# A minibinder against a thioredoxin-like protein

The starting design is an 88-residue minibinder that lays a sheet against a thioredoxin-like fold domain-containing protein from a Heimdallarchaeota archaeon. All structures and binding effects described here are computed, and none has been measured.

Target sequence: MKKPKVEVFSPVGVCGCSFATWIDNVWDILMKYKDYLEIESLTSDSSRAHKLGVGGQTVVINGESIPVFLLEQTLLKLLGKTLPIGDVL

Starting binder sequence: GYTIRFDDKPAIGKPLPIKSITFEFPIKSRSELDRIADEVARRLKRRIEELIGEEVEVMVFVNKKRGLRAVVIAGERVIFYELSVEEN

Predicted starting complex, target first:
Amino acid sequence: MKKPKVEVFSPVGVCGCSFATWIDNVWDILMKYKDYLEIESLTSDSSRAHKLGVGGQTVVINGESIPVFLLEQTLLKLLGKTLPIGDVL
Amino acid sequence: GYTIRFDDKPAIGKPLPIKSITFEFPIKSRSELDRIADEVARRLKRRIEELIGEEVEVMVFVNKKRGLRAVVIAGERVIFYELSVEEN
């Protein structure tokens, strides 16, 4: 089974408060499942972001933008064959 | 004072790679980390650029668990680091 690929896109040149909160939340969730994921982290103005049609603060899994509040639930579903659903938060 | 150390072992992203970088600050407690975050970012930016020979952007912030985190943008890569903070 290949690891799910998670792509994190971060904006360039933003004021830090809202970005720091967002990326802290994304980071903490991804680190819980790090050993089961392929994680890439790129700018939102990158060639990859352009190809996917995404911008801003965005997490993409299987080509779909995933809001942070659904991120852990989405990861658990993708990993469900090998990890039972435990505590959600 | 406090010693702040950068190790190129990112939590998210690929290493640059570069050797460890250390800064010392005469702050009295961890509660002052918010005040030096911008200066840590400026010094880290300078040292990384010296070591890799290309421009980067660096942001440093205190996370909700009172750790010090850095985000380094090199080209299209965004690299995530936890900085070590130790009283000296």

The binder's Met59, Phe61, Val71, Phe80 and Glu82 cover a target helix bearing Phe19, Ala20, Ile23 and Trp27, while its Ala11 and Ile12 reach Trp27 from a loop. Binder Arg69 and Lys64 meet the acidic side of that helix, at Asp24 and Asp28. Nearby, the binder's Glu76 and Val78 pair through the backbone with a target strand at Thr43 and Ser41.

Every edit is made in the binder. Each variant is built from, and compared with, the best design so far, called the reference.

## The rim and the paired strand

The first variant combines N63F and I73M. In strand 3, Asn63 only grazes target Asp24, and in strand 4, Ile73 lies loosely by target Pro11, Val12 and Thr43. The binder with these edits is predicted to roughly match the reference, so neither is kept. Met73 settles against target Ser10 and Val12, Phe63 makes little contact, and binder Lys64 loses its bonds to target Asn25 and Asp28. Small gains and losses may cancel.

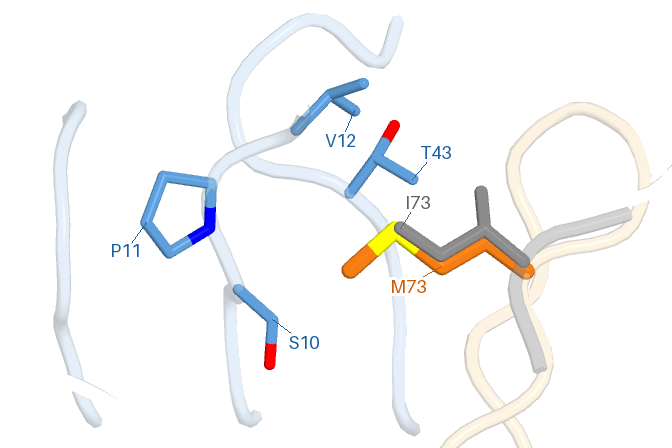
I73M beside target Ser10, Pro11, Val12 and Thr43, with the old side chain gray, the new one orange and target residues blue. Each close-up shows one of several predicted models, with close polar atoms joined by dashes; the description keeps to bonds found in a majority of the models.

Next come M59Q and V78N. Met59 rests on target Phe19, and Val78, in strand 5, lies against target Ser10, Leu42 and Thr43. With both edits introduced, predicted affinity falls. Gln59 leaves Phe19 and hydrogen-bonds to the backbone of target Val14. Asn78 keeps the strand pairing and adds hydrogen bonds to Ser10 and the Leu42 backbone. Amides must shed water to enter an interface, and the new bonds probably do not repay that cost and the lost nonpolar contact.

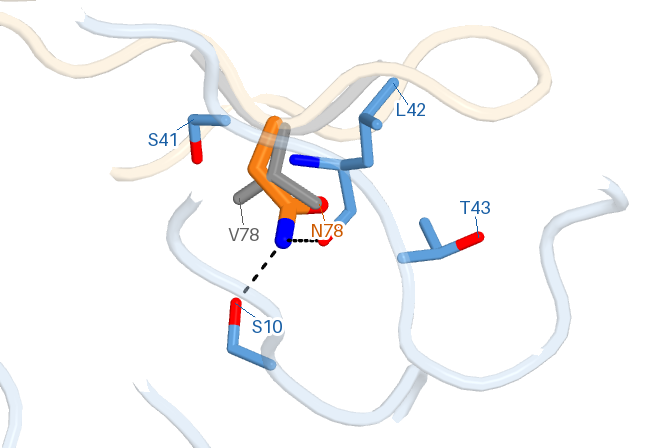
V78N with target Ser10, Ser41, Leu42 and Thr43.

## The face against the target helix

F80L and E82D shorten side chains in strand 5, where Phe80 contacts target Ile23 and Trp27, and Glu82 also leans on Trp27. There is reason to expect that the pair makes binding stronger, and this variant becomes the reference. Leu80 keeps the same partners, Asp82 largely withdraws from Trp27, and binder Ile12 gains contact with target Met31. Drawing a carboxylate back from the indole ring may help, but the edits' contributions cannot be separated.

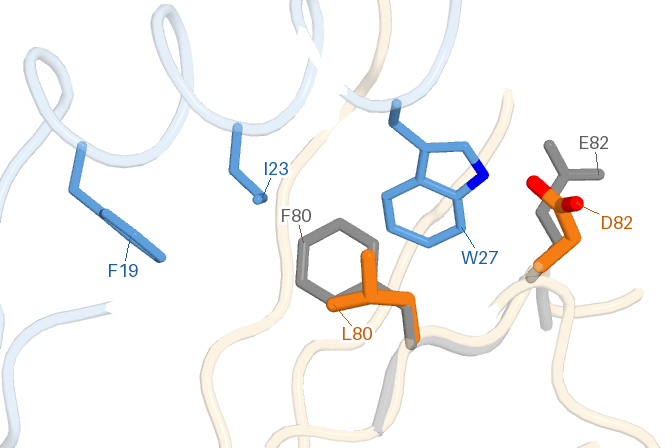
F80L and E82D with target Phe19, Ile23 and Trp27.

The following variant carries F61K and L80M. Phe61, in strand 3, covers target Ala20, Ile23 and Asp24, next to Leu80 on Ile23 and Trp27. On evaluation, this binder is predicted to bind far more weakly than the reference. Met80 retains leucine's partners. Lys61 forms a salt bridge with Asp24 but gives up Ile23, and binder Lys64 loses a backbone hydrogen bond to Asp24. A charge pair seems a poor substitute for a ring over this partly nonpolar surface.

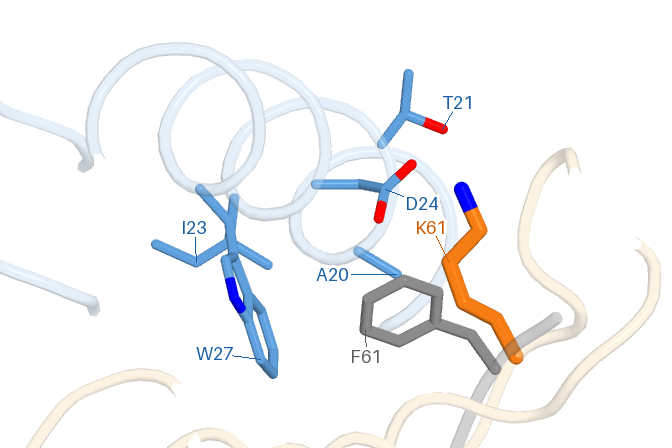
F61K with target Ala20, Thr21, Ile23, Asp24 and Trp27.

K64Y and R69K alter the basic residues facing the helix. From its loop, Lys64 bonds to target Asp24, Asn25 and Asp28, while Arg69, in strand 4, bridges both aspartates and lies against Trp27. What these edits do to predicted binding is weaken it. Tyr64 merely brushes the aspartates, and Lys69 keeps Asp24 and Trp27 but misses Asp28. That acid is left without a salt bridge, probably in part because lysine cannot span neighboring carboxylates as arginine's broad guanidinium group can.

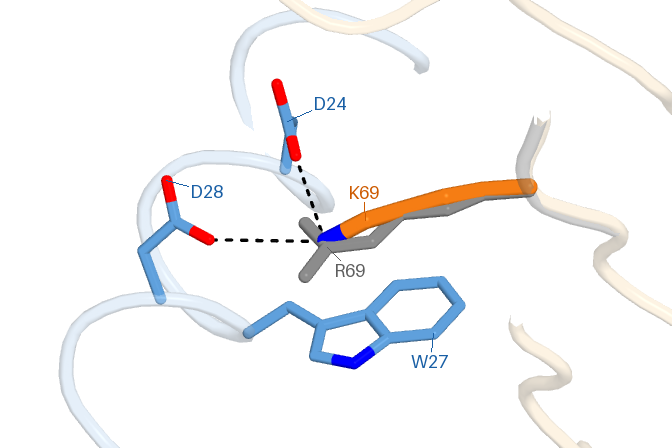
R69K with target Asp24, Trp27 and Asp28.

A70V enlarges a strand 4 residue that scarcely reaches target Trp27, and L80F restores the ring over target Ile23 and Trp27. The binder with this pair is predicted to underperform the reference. Val70 adds no real contact. Phe80 extends to target Ser41 and binder Asp82 moves onto Trp27, while binder Glu57, Lys64 and Val78 lose contacts with target Gly13, Asp24 and Ser41, respectively. The extra bulk may shift how the sheet sits, though either edit could be responsible.

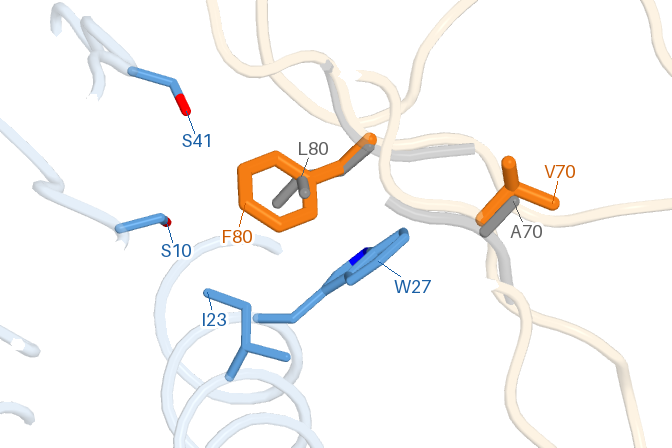
L80F and A70V with target Ser10, Ile23, Trp27 and Ser41.

L80F is also tried with M59E, which replaces a methionine lying against target Cys15 and Phe19. With these introduced, modelled affinity drops. Phe80 again reaches Ser41, and Asp82 again moves onto Trp27. Glu59 makes only a glancing contact with target Val14. Like glutamine earlier, it abandons Phe19, which suggests that this spot suits a nonpolar side chain.

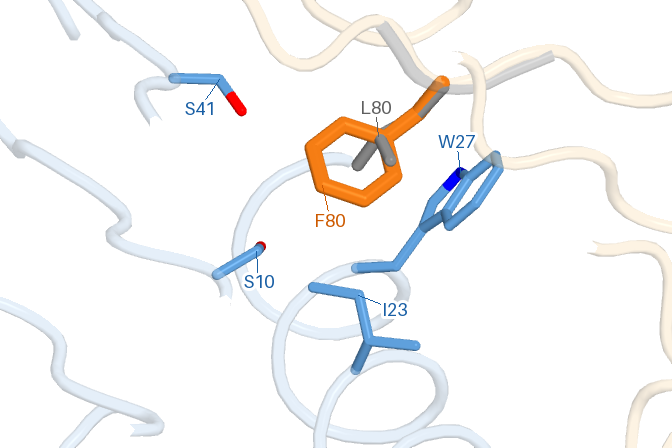
L80F with target Ser10, Ile23, Trp27 and Ser41.

F61M exchanges the ring on target Ala20, Ile23 and Asp24 for a flexible chain, and R77K changes a strand 5 residue that just skims target Ser41. There is reason to expect weaker binding from this combination. Lys77 behaves much like the arginine, whereas Met61 holds Ala20 and Ile23 but loses Asp24. Binder Lys64 also loses its backbone bond to Asp24, although Ile12 gains target Leu30. Reduced coverage of the helix is the likelier cause.

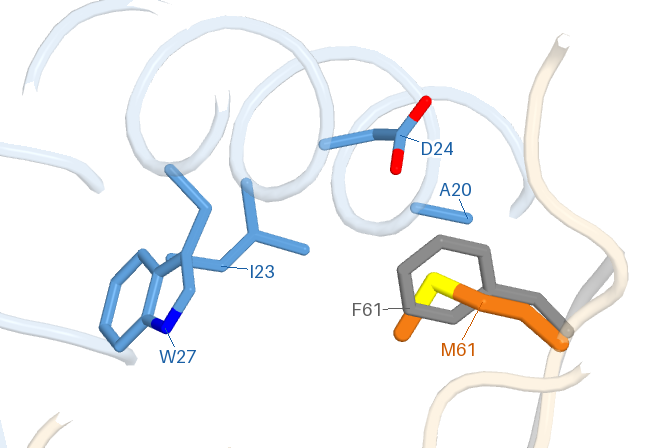
F61M with target Ala20, Ile23, Asp24 and Trp27.

F61W and L80F enlarge both Phe61, on target Ala20, Ile23 and Asp24, and Leu80, on target Ile23 and Trp27. This binder is predicted to bind more strongly than the reference and takes its place. Trp61 keeps the old contacts, extends to Trp27 and hydrogen-bonds to Asp24, and Phe80 now reaches target Phe19. The gain comes despite binder Lys64 losing its bonds to target Asp24 and Asn25, and Val78 losing some contact with target Ser41.

An indole offers both a broad nonpolar face and an NH donor, a good match for a helix with an acid beside a hydrophobic patch. Since L80F also appears in weaker variants, tryptophan plausibly drives the gain, but the rings may act together.

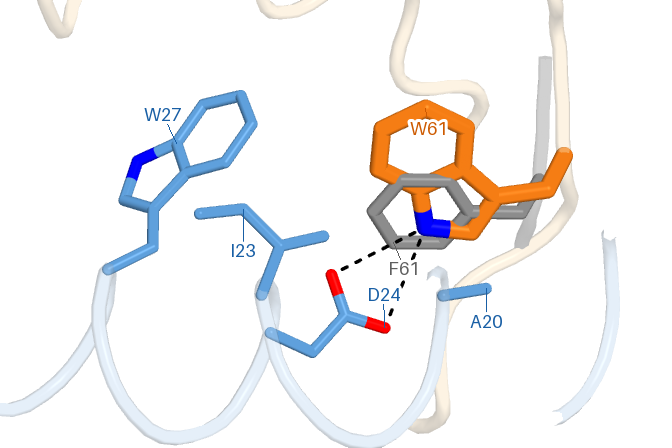
F61W with target Ala20, Ile23, Asp24 and Trp27.

## The periphery and the surroundings of target Trp27

L51Q, in the binder's helix, and E57Y, in strand 3, change residues with no lasting target contact. What they do to predicted binding is leave it about as it is, and the reference stands. Gln51 stays clear of the target, while Tyr57 lies against target Gly13 and hydrogen-bonds to the Val14 backbone. The contacts do not explain why this brings no clear gain.

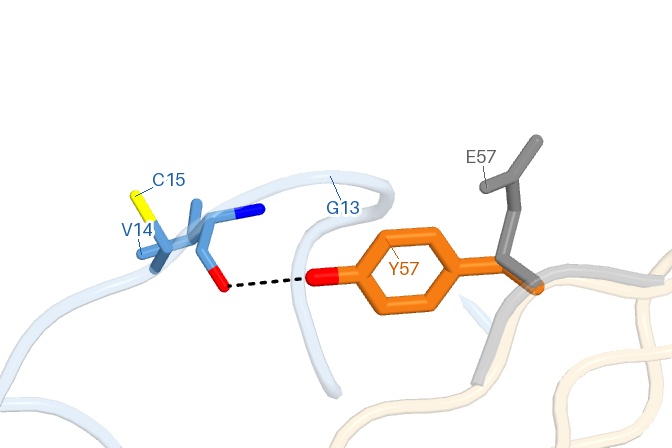
E57Y with target Gly13, Val14 and Cys15.

W61L replaces the indole that spans target Ala20 to Trp27, and D82I replaces an aspartate only lightly in touch with Trp27. The binder with these edits is predicted to fall far short of the reference. Leu61 reaches only Ala20, Ile82 finds no stable partner, and binder Phe80 loses target Phe19. Leucine is hydrophobic, but it appears too small to cover this stretch of helix, and its side chain offers Asp24 no hydrogen bond.

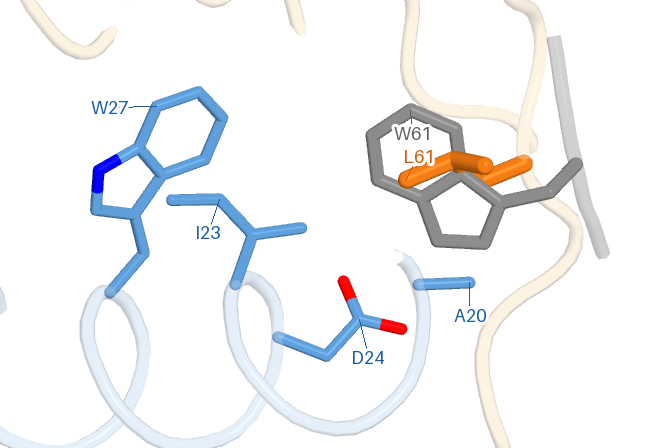
W61L with target Ala20, Ile23, Asp24 and Trp27.

R69F and D82Y put rings in place of Arg69, which engages target Asp24, Trp27 and Asp28, and Asp82, at the edge of Trp27. With both introduced, computed affinity falls steeply. Phe69 forms no salt bridges and hardly reaches Asp24. Tyr82 lies against Trp27, but binder Trp61 and Phe80 lose that residue, with Trp61 now touching target Phe19, and Ile12 loses target Met31. The likely costs are unpaired target acids and disturbed packing around Trp27.

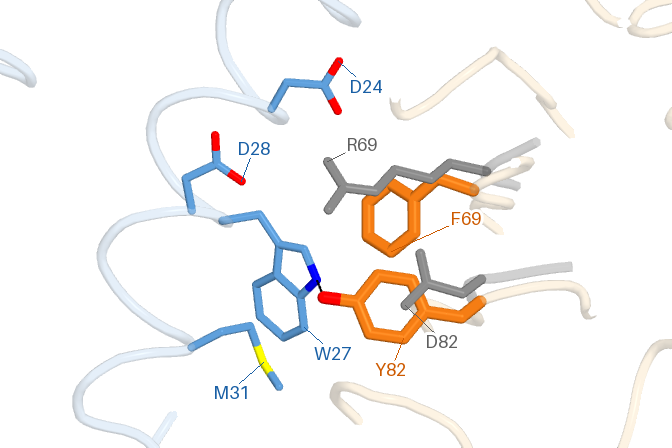
R69F and D82Y with target Asp24, Trp27, Asp28 and Met31.

## The binder's loops and their neighbors on the sheet

R69L removes the same arginine, this time with E76F. Glu76, in the loop before strand 5, pairs with the backbone of target Thr43, contacts Ser46 and hydrogen-bonds to the Ser47 backbone. There is reason to expect that these edits make binding far weaker. The variant cannot be placed reliably on the target, so its contacts are unknown. Leucine cannot form arginine's salt bridges, and phenylalanine may fit poorly beside the serines, but the blame cannot be divided.

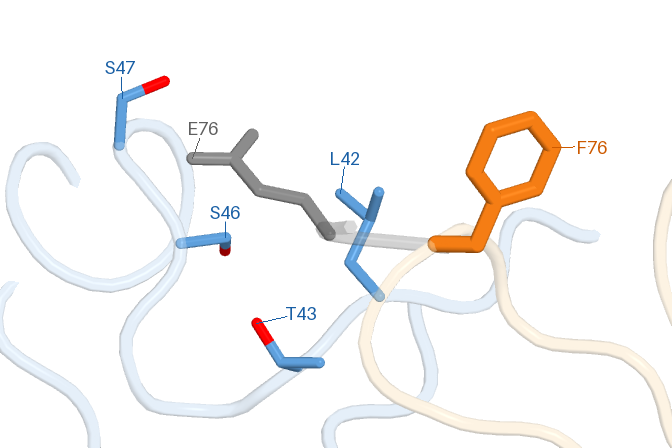
E76F with target Leu42, Thr43, Ser46 and Ser47, with the variant laid onto the earlier design's pose.

W61Y changes the ring over target Ala20, Ile23, Asp24 and Trp27, while E76G removes the side chain beside target Ser46 and Ser47. This binder is predicted to bind much more weakly than the reference. Tyr61 still hydrogen-bonds to Asp24 but misses Trp27, and binder Phe80 loses target Phe19. Gly76 keeps only the backbone pairing with Thr43. Binder Lys64 and Val78 regain earlier contacts, but these apparently cannot offset a smaller ring and a possibly more flexible loop.

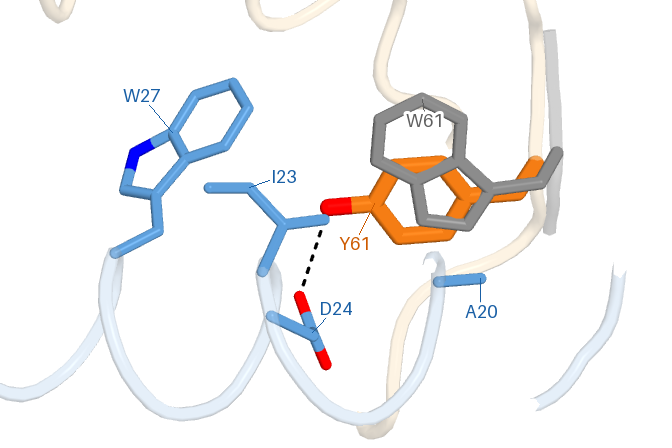
W61Y with target Ala20, Ile23, Asp24 and Trp27.

E76S shortens that same glutamate, and F80Y adds a hydroxyl to the ring lying on target Phe19, Ile23 and Trp27. Together they leave predicted binding essentially unchanged, and neither is carried forward. Ser76 retains Thr43 and Ser46 but loses Ser47. Tyr80 keeps the ring's contacts and adds a hydrogen bond to target Ser10. Both edits may be neutral or they may offset each other, but position 76 does not seem to require a charge.

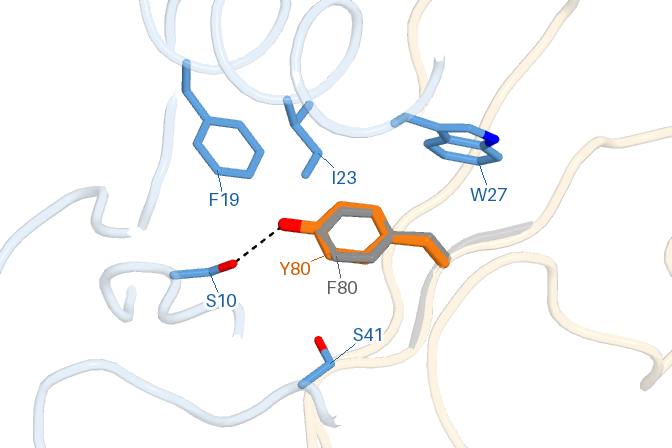
F80Y with target Ser10, Phe19, Ile23, Trp27 and Ser41.

A11S and K64E alter separate loops. Ala11 rests on target Trp27, and Lys64 in this reference only skirts target Asp24 and Asn25. The binder with these edits is predicted to be about level with the reference, which stays. Ser11 still contacts Trp27, and Glu64 has no persistent partner. Tolerance of a charge reversal suggests that position 64 contributes little in this design.

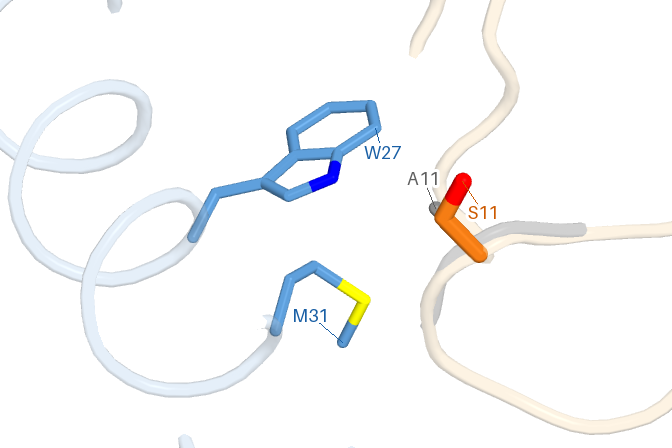
A11S with target Trp27 and Met31.

## What the target wants from a binder

The best design is the variant made with F61W and L80F. Because position 80 has returned to phenylalanine, it differs from the start only by F61W and E82D. It is predicted to bind far better than the start, with a confidently modelled interface.

Final binder sequence: GYTIRFDDKPAIGKPLPIKSITFEFPIKSRSELDRIADEVARRLKRRIEELIGEEVEVMVWVNKKRGLRAVVIAGERVIFYDLSVEEN

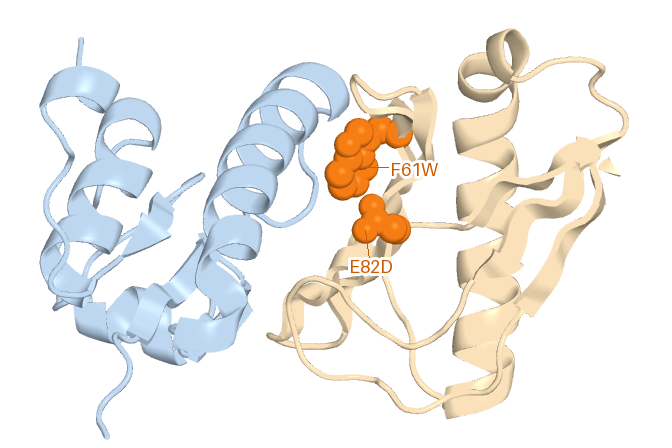
The final complex, with the target pale blue, the binder pale orange and side chains that differ from the start as orange spheres.

All edits were tried in pairs, so preferences at single positions are inferences. The predictions favor broad coverage of the target helix, with tryptophan at binder position 61 spanning Ala20 to Trp27 and hydrogen-bonding to Asp24. Beside it, they favor phenylalanine or tyrosine at 80, against target Phe19, Ile23 and Trp27, and arginine at 69, bridging target Asp24 and Asp28.

Around this core, they favor nonpolar side chains at 59 and 78, such as methionine on target Phe19 and valine on the paired strand. Glutamate or serine at 76 preserves contact with target Thr43 and Ser46. A short aspartate at 82 appears to leave room around target Trp27, which the binder's Ala11 and Ile12 also cover.

The predictions argue against a smaller or charged residue at 61, replacing Arg69, polar groups at 59 or 78, and glycine or a bulky ring at 76. Extra contacts at the rim bring no clear predicted benefit, and new polar bonds do not appear to make up for lost nonpolar coverage.